Fitting a nanobody to ClpS

A surface that mixes greasy side chains with acidic ones poses a double problem: a binder must cover the first kind closely without burying the second away from water and hydrogen-bond partners. Such is this site on ClpS, a Clp protease protein from Cytophagia. The sequence used may represent just one domain.

Target: MRLSYKEQESVDVLEEVVEEDLCDLVVFNDDVNTFEHVINILMKVCKHSAEQAEQCTLLIHYKGKCTVKHGSFTELRPMCESILDAGITATVM

Starting nanobody: QVQLQESGGGLVQPGGSLRLSCAASGTGASLDYMGWYRQAPGKERELVASIVGSGLTIYAESVEGRFTISRDNVKNTLYLQMNSLKPEDTAMYYCRDENTYSWGQGTQVTVSS

A model of the two together, with the target as the first chain:
Amino acid sequence: MRLSYKEQESVDVLEEVVEEDLCDLVVFNDDVNTFEHVINILMKVCKHSAEQAEQCTLLIHYKGKCTVKHGSFTELRPMCESILDAGITATVM
Amino acid sequence: QVQLQESGGGLVQPGGSLRLSCAASGTGASLDYMGWYRQAPGKERELVASIVGSGLTIYAESVEGRFTISRDNVKNTLYLQMNSLKPEDTAMYYCRDENTYSWGQGTQVTVSS
Repeated sequence: MRLSYKEQESVDVLEEVVEEDLCDLVVFNDDVNTFEHVINILMKVCKHSAEQAEQCTLLIHYKGKCTVKHGSFTELRPMCESILDAGITATVM
Repeated sequence: QVQLQESGGGLVQPGGSLRLSCAASGTGASLDYMGWYRQAPGKERELVASIVGSGLTIYAESVEGRFTISRDNVKNTLYLQMNSLKPEDTAMYYCRDENTYSWGQGTQVTVSS
């Protein structure tokens, strides 16, 4: 975690050891994406098994959203961007 | 083009049972991603149950333990077994193909003493 470089000079060594805060990659339901498309994107981008992607797709549809991956912001951001590029609503939170 | 036709609705007393059927046909017909929905007068259409390719299912809380979604891939037919029916279950019931967004015409279920 880096707050700002100006404010963190004395902490630089410690921050290289400290992991970033864990974030959630969340996918939201919409009315345009088929189950098959969502499942394929989750398998490709988040490396879900078919069963995991199906479970998340059901939760997205029924509950409106599902956390599909946990990780650092640095790990999750490119995954989120890939999901958004596929036309699926997602965010890192 | 997928075509869906529901049947099996009717009038039943509280505590009774019905089994709804949804026959799927047409080019690309598949039961891999299917759902049952219902709409009561004056209310929005709501999900009742859904099933995916692996057989994993999900149910609305109001029907869990009473309703069972299933399919027969040989007959290309989706089912909803409805047990312990309540007046609140009264609605038009629709099946839906979640890949093509095709709807059936609906079948009426009325639970009344």

All structures and outcomes here are computed, and none rests on a binding measurement. Both chains are numbered sequentially, so nanobody positions follow no standard antibody scheme.

The target's helices present nonpolar F35, I39, L58 and L59, the rings of H61 and Y62, and acidic E36, E51 and E54, beside a loop running from D31 to T34. The binder meets them with its framework and its three variable loops, CDR1 to CDR3. Every edit is to the binder, and each mutant is made from and compared with the best design so far, initially the starting nanobody.

The first mutant combines Y59→R in CDR2, where the backbone hydrogen-bonds to target Y62, with R96→L in CDR3, where arginine grazes target H61. Where does it stand in predicted binding? Behind the starting design. It cannot be placed reliably on the target, so its contacts are unknown. Arginine could make the same backbone bond, which leaves the cause unclear.

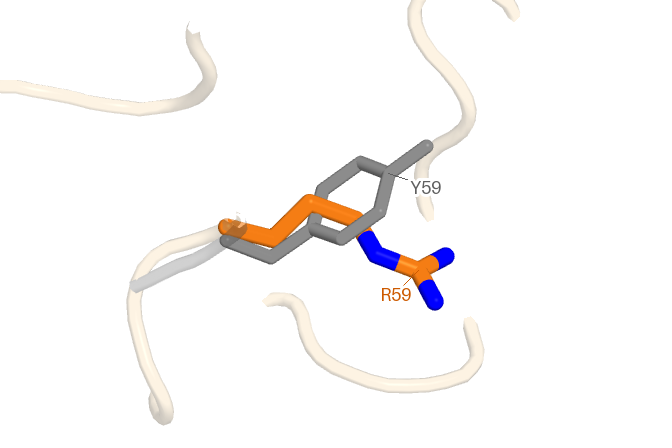
Y59→R, with no target residue near enough to draw; close-ups show old side chains in gray, new ones in orange and target residues in blue. Only one of the repeated predictions is pictured each time, with dashes for its possible hydrogen bonds; some don't hold up in repeat predictions, and the text doesn't count them.

Binder Y33 in CDR1 lies against target F35, E36 and I39. Binder S54 in CDR2 hydrogen-bonds to target E54 through both side chain and backbone, and E98 in CDR3 rests on target F35. Do Y33→R, S54→A and E98→D favor binding? They are predicted to disfavor it. No dependable structure emerges, but losing both a broad ring and a bonding hydroxyl is a plausible cost.

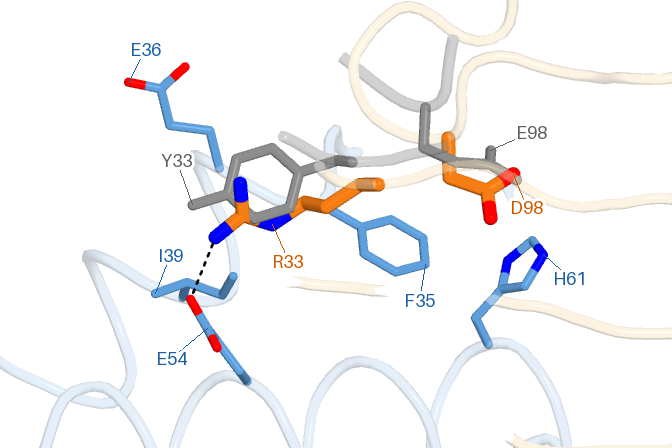
Y33→R and E98→D near target F35, E36, I39, E54 and H61.

In CDR2, V52 nestles among target F35, E54 and L58. In CDR3, E98 contacts target F35, while Y101 covers target V32 and hydrogen-bonds to the backbone of N33. What do V52→I, E98→Y and Y101→L do to affinity? They reduce it in the model, and leave the binding geometry uncertain. Enlarging two neighbors of target F35 may crowd it, and leucine cannot make tyrosine's hydrogen bond.

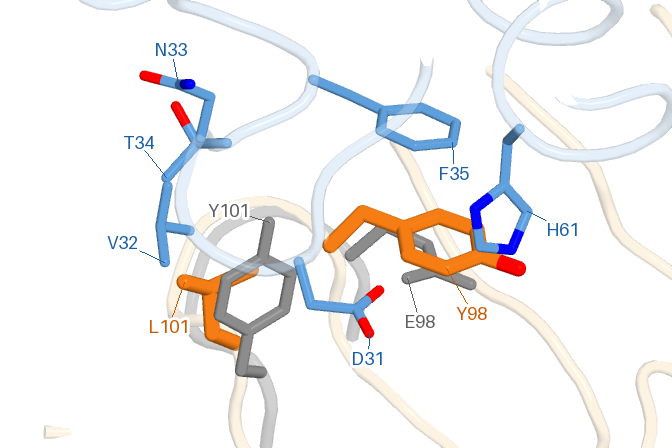
Y101→L and E98→Y beside target residues D31 to F35 and H61.

Is binding preserved with V52→L and E98→Y, which replace the same two neighbors of target F35 but leave binder Y101 alone? No, it is predicted to weaken, again without a settled structure. Keeping Y101 is therefore not enough, and bulk at 52 or 98 remains a suspect.

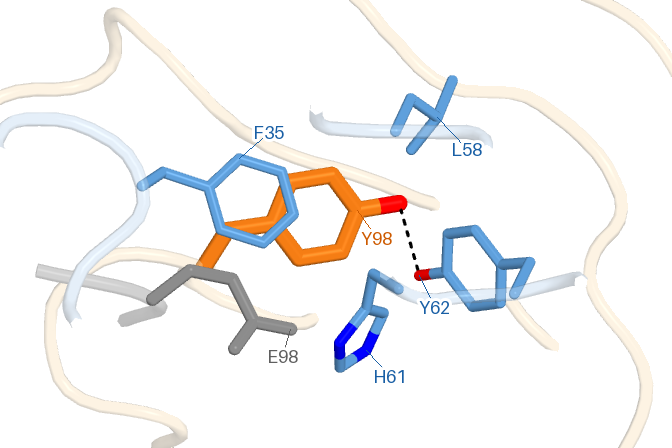
E98→Y with target F35, L58, H61 and Y62.

V52→R and E98→I revisit that pair flanking target F35. Is the modelled binding tighter, looser or the same? Looser, with no trustworthy placement. Arginine might seem a partner for target E54, but it would have to fit a largely nonpolar spot. Like isoleucine and leucine, it may simply need more room than valine.

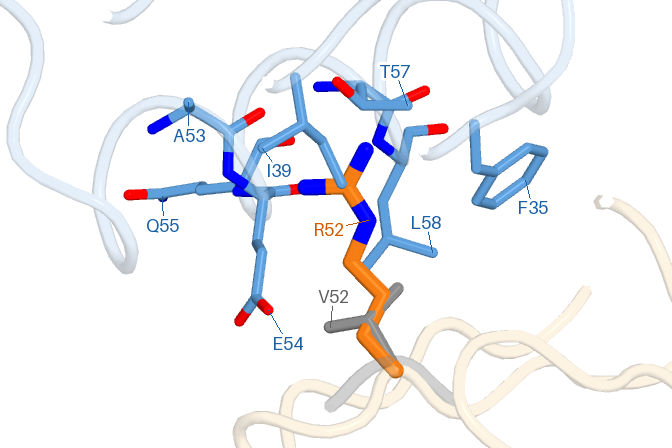
V52→R, laid onto the earlier design's pose, among target F35, I39, E54 and L58.

Binder S50 in CDR2 only brushes target F35 and L58, whereas S54 is hydrogen-bonded to target E54. What are S50→N and S54→R likely to do to binding? Diminish it, the prediction says, though it cannot resolve the contacts. Arginine can pair with glutamate, but its long side chain probably cannot reproduce serine's close approach.

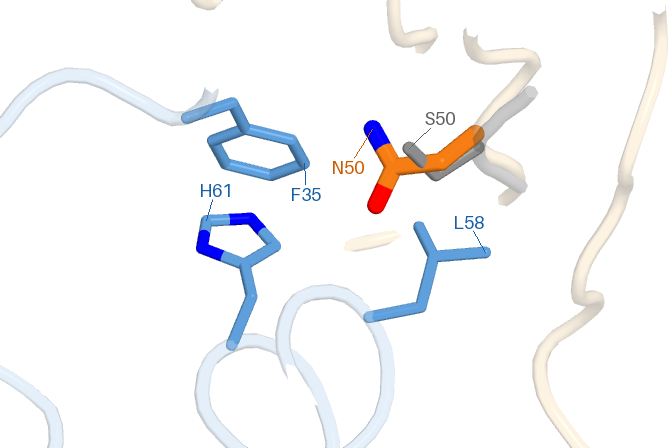
S50→N near target F35, L58 and H61.

Y33→L replaces the ring over target F35, E36 and I39, G53→K adds a side chain in CDR2 at the edge of target E54, and Y101→R replaces the ring on target V32 and N33. Where does this mutant stand? Behind in predicted binding, with its position on the target in doubt. Any attraction between the added positive charges and the acidic surface apparently fails to repay the changes, which include two lost rings.

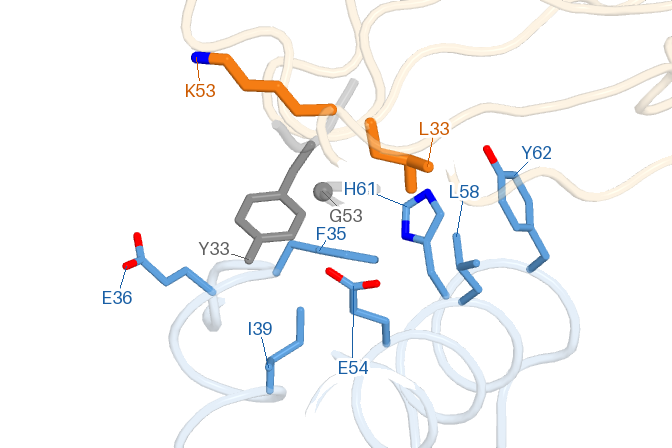
Y33→L and G53→K near target F35, E36, I39, E54 and L58.

V52→I enlarges the residue between target F35 and L58, S54→K removes the hydroxyl bonded to target E54, and Y101→N withdraws the ring from target V32. Does this favor binding? The calculation says it disfavors it, and offers no firm structure. Crowding at 52 and a poorer fit at 54 would agree with earlier mutants, but neither is tested alone.

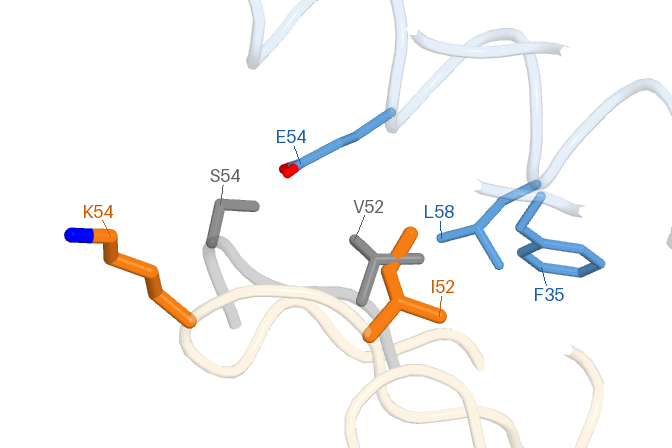
V52→I and S54→K facing target F35, E54 and L58.

Within CDR2, S50 skims target F35 and L58, L56 leans on target Q55 and L58, and the Y59 backbone bonds to target Y62. What do S50→A, L56→H and Y59→L do to affinity? They leave the predicted affinity about where it was, and the mutant is not kept. These positions may be more forgiving, although the complex is too uncertain to show why, and opposing effects could cancel.

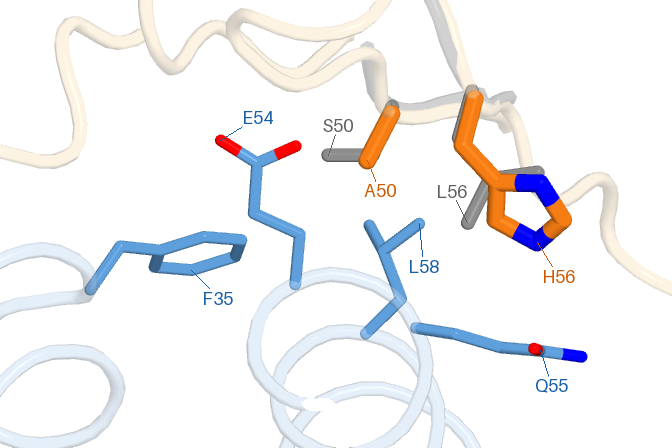
L56→H and S50→A with target F35, E54, Q55 and L58.

Y33→H shrinks the ring on target F35, E36 and I39, S54→D alters the partner of target E54, and Y101→P replaces the residue against target V32 and N33. Is binding preserved? No, it is computed to fall, and no clear arrangement is found. Aspartate would put like charges together, while proline may distort CDR3.

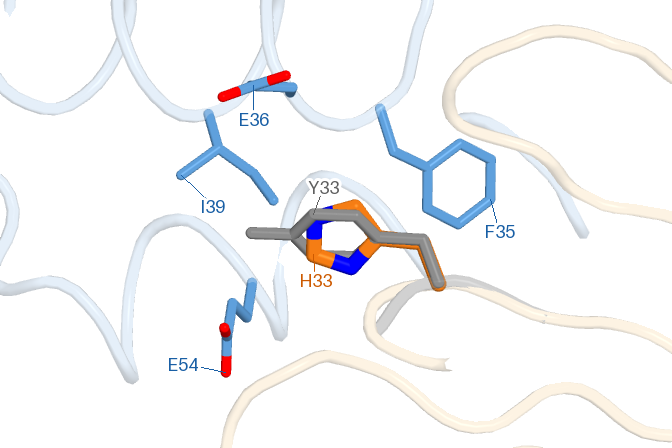
Y33→H, laid onto the earlier design's pose, near target F35, E36, I39 and E54.

Binder G53 lies just within reach of target E54, I58 in CDR2 sits against target L58 and Y62, and E98 adjoins target F35. Do G53→F, I58→V and E98→R give tighter, looser or unchanged binding? Looser, as predicted. Without reliable contacts, one can only suggest that valine covers the nonpolar patch less fully or that the larger newcomers fit badly.

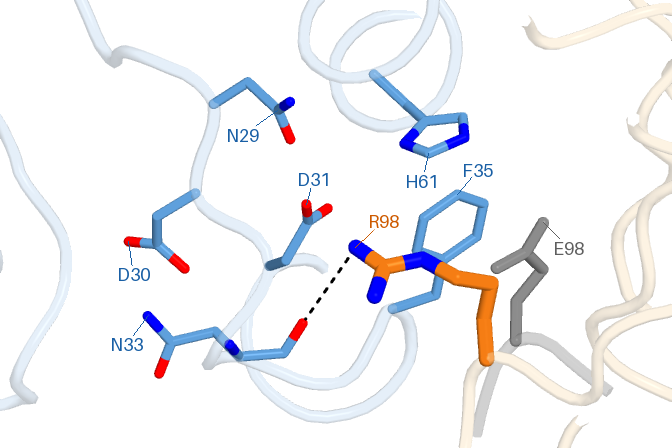
E98→R near target N29, D30, D31, N33, F35 and H61.

S54→R again replaces the partner of target E54, now with I58→L over target L58 and Y62. What is the likely effect? Binding is expected to diminish, and the docking is indefinite. Both mutants containing S54→R have lost ground, which casts suspicion on it, though leucine's different branching could also matter.

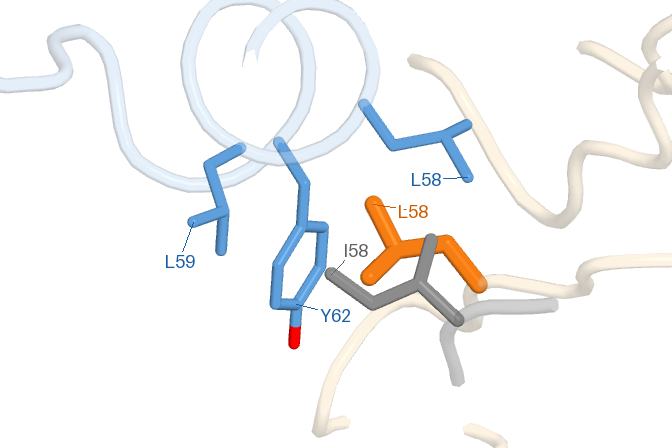
I58→L against target L58, L59 and Y62.

Y33→L and E98→Q change two contacts with target F35, the first also reaching target E36 and I39. Where does the mutant stand? Behind in modelled binding, with no convincing complex. Glutamine keeps glutamate's shape, so the missing tyrosine is the more tempting explanation, though an unproven one.

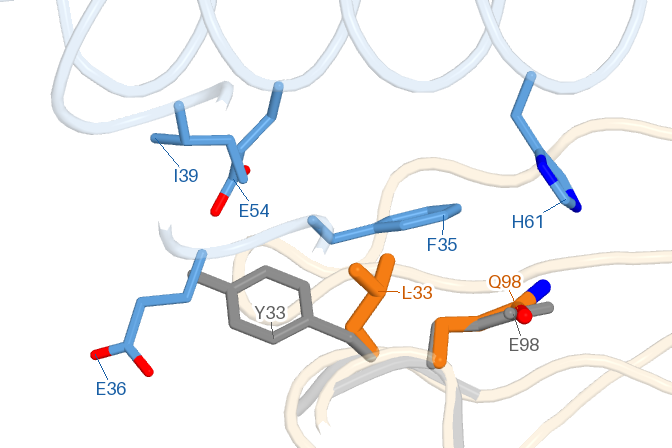
Y33→L and E98→Q, laid onto the earlier design's pose, around target F35, E36, I39, E54 and H61.

In CDR2, G53 and T57 make only glancing contact with target E54 and L58 respectively, while Y101 engages target V32 and N33. Do G53→R, T57→N and Y101→L favor binding? They are predicted to favor it, and all three are carried forward. Binder R53 lightly touches target E36 and E54, and N57 still only skims target L58. Binder L101 has no persistent contact, and L56 loses its packing against target L58.

The contacts do not explain the gain well. A positive charge between two glutamates may help, although lysine here was part of a losing mutant. Y101→L also appeared in one, a reminder that a combined result is no verdict on each edit.

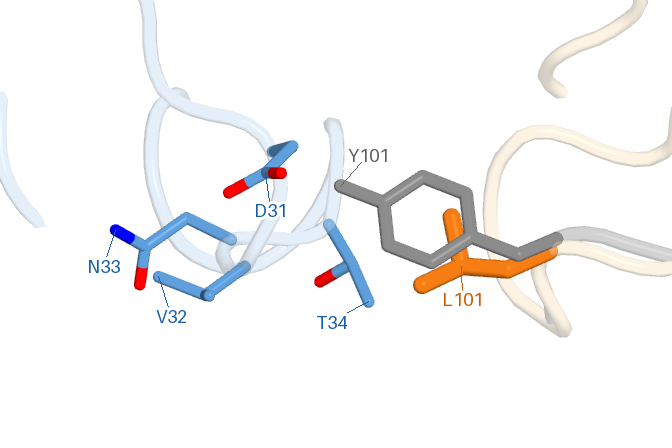
Y101→L beside target D31, V32, N33 and T34.

In this updated design, binder S54 still bonds to target E54, and N99 in CDR3 hydrogen-bonds to both the side chain and backbone of target E36. What do S54→R and N99→L do to affinity? They reduce the predicted affinity sharply, and the binder no longer has a well-defined position. Leucine's side chain cannot hydrogen-bond, so the pair probably disturbs the anchors on two glutamates at once.

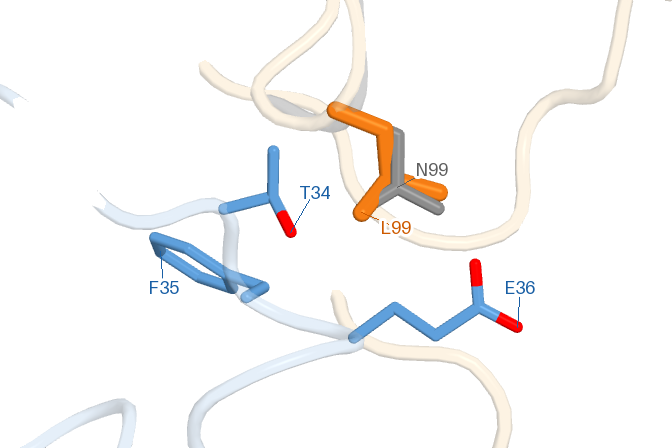
N99→L, laid onto the earlier design's pose, near target T34, F35 and E36.

Binder L31 in CDR1 has no lasting contact with the target, and Y59 now merely grazes target Y62. Is binding preserved with L31→T and Y59→E? Preserved and improved, according to the model, so both edits stay. T31 remains out of contact and E59 only grazes the same target residue. The benefit may be indirect, perhaps through loop shape, but the contacts supply no reason.

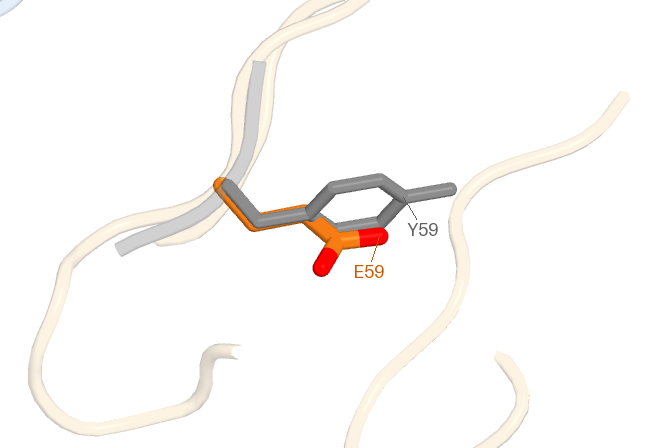
Y59→E, with no target residue close enough to appear.

S54→N changes the residue bonded to target E54, while N57→T restores the original threonine at the fringe of target L58. Tighter, looser or the same? Much looser, by prediction. Binder N54 keeps both kinds of hydrogen bond and even packs against target E54, and T57 touches the target as lightly as before. However, binder R53 loses a salt bridge that it makes with target E36 in the best design so far. The larger asparagine may shift its neighbor, or the reversion may reshape CDR2. Keeping an edited residue's own bonds is evidently not sufficient.

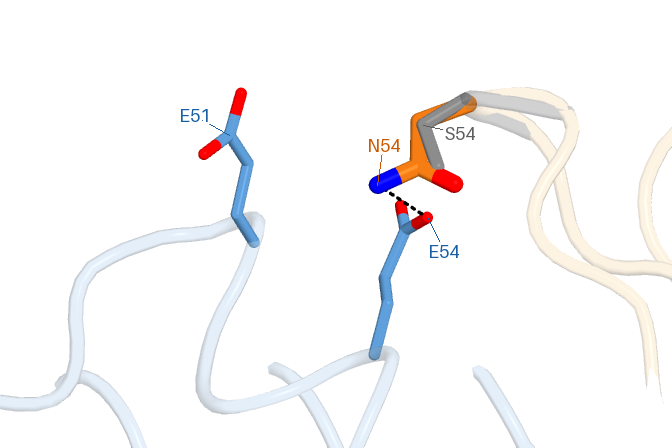
S54→N with target E51 and E54.

Binder L56 at this point rests on target Q55 and L58, while E98 packs against target F35 and shares a backbone-to-backbone hydrogen bond with it. What are L56→I and E98→N likely to do to binding? They are predicted to enhance it, and both are kept. Binder I56 contacts target E51 and L58, and N98 retains both interactions with target F35. Elsewhere, binder R53 gains a backbone hydrogen bond to target E54, and L101 settles against target V32. Isoleucine's branching may seat CDR2 better, and a short, neutral residue at 98 may suit the acidic surroundings, but their contributions cannot be separated.

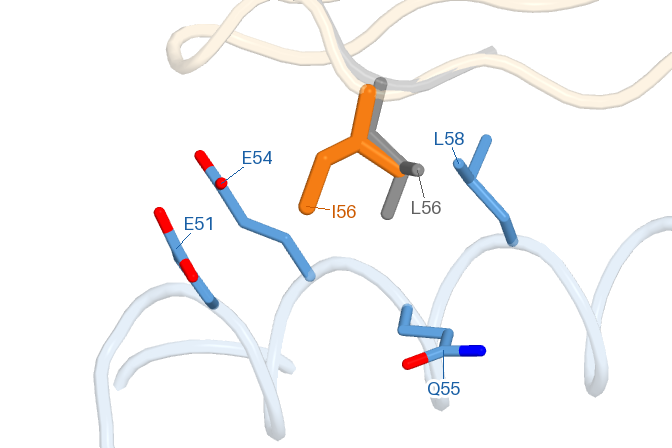
L56→I near target E51, E54, Q55 and L58.

That mutant is the best overall, carrying L31→T, G53→R, L56→I, T57→N, Y59→E, E98→N and Y101→L. Its predicted binding is far better than the starting nanobody's, though the modelled interface is only moderately certain.

Final nanobody: QVQLQESGGGLVQPGGSLRLSCAASGTGASTDYMGWYRQAPGKERELVASIVRSGINIEAESVEGRFTISRDNVKNTLYLQMNSLKPEDTAMYYCRDNNTLSWGQGTQVTVSS

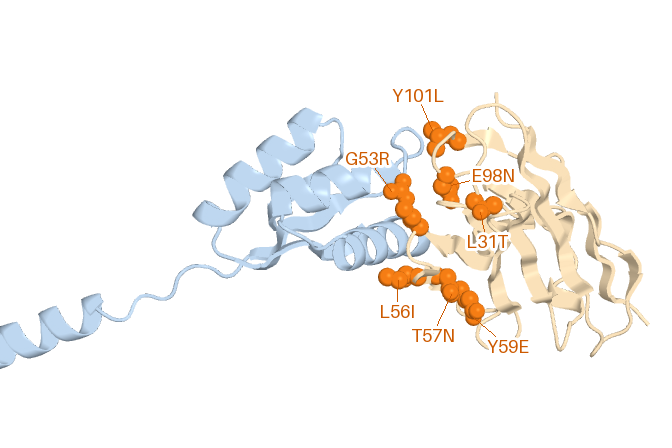
The final complex, with the target pale blue, the binder pale orange and side chains that differ from the start as orange spheres.

For this target, the predictions favor close nonpolar packing bordered by well-placed polar groups. Binder Y33 supplies a ring over target F35 and I39, compact V52 fits between target F35 and L58, and I56 and I58 cover target L58, with I58 also reaching target L59 and Y62. Framework Y37, L47, A60 and E61, never edited, hold target H61 and Y62 through packing and hydrogen bonds. In CDR3, small, neutral N98 sits against target F35, and L101 covers target V32 and T34.

The target's glutamates appear to want precise partners: a small hydroxyl at binder 54 for E54, an amide at 99 for E36, and an arginine at 53 that engages both. The predictions argue against enlarging V52, replacing Y33, S54 or N99, reshaping I58, or adding positive charge simply because the site is acidic. Since every mutant combined edits, these preferences remain inferences.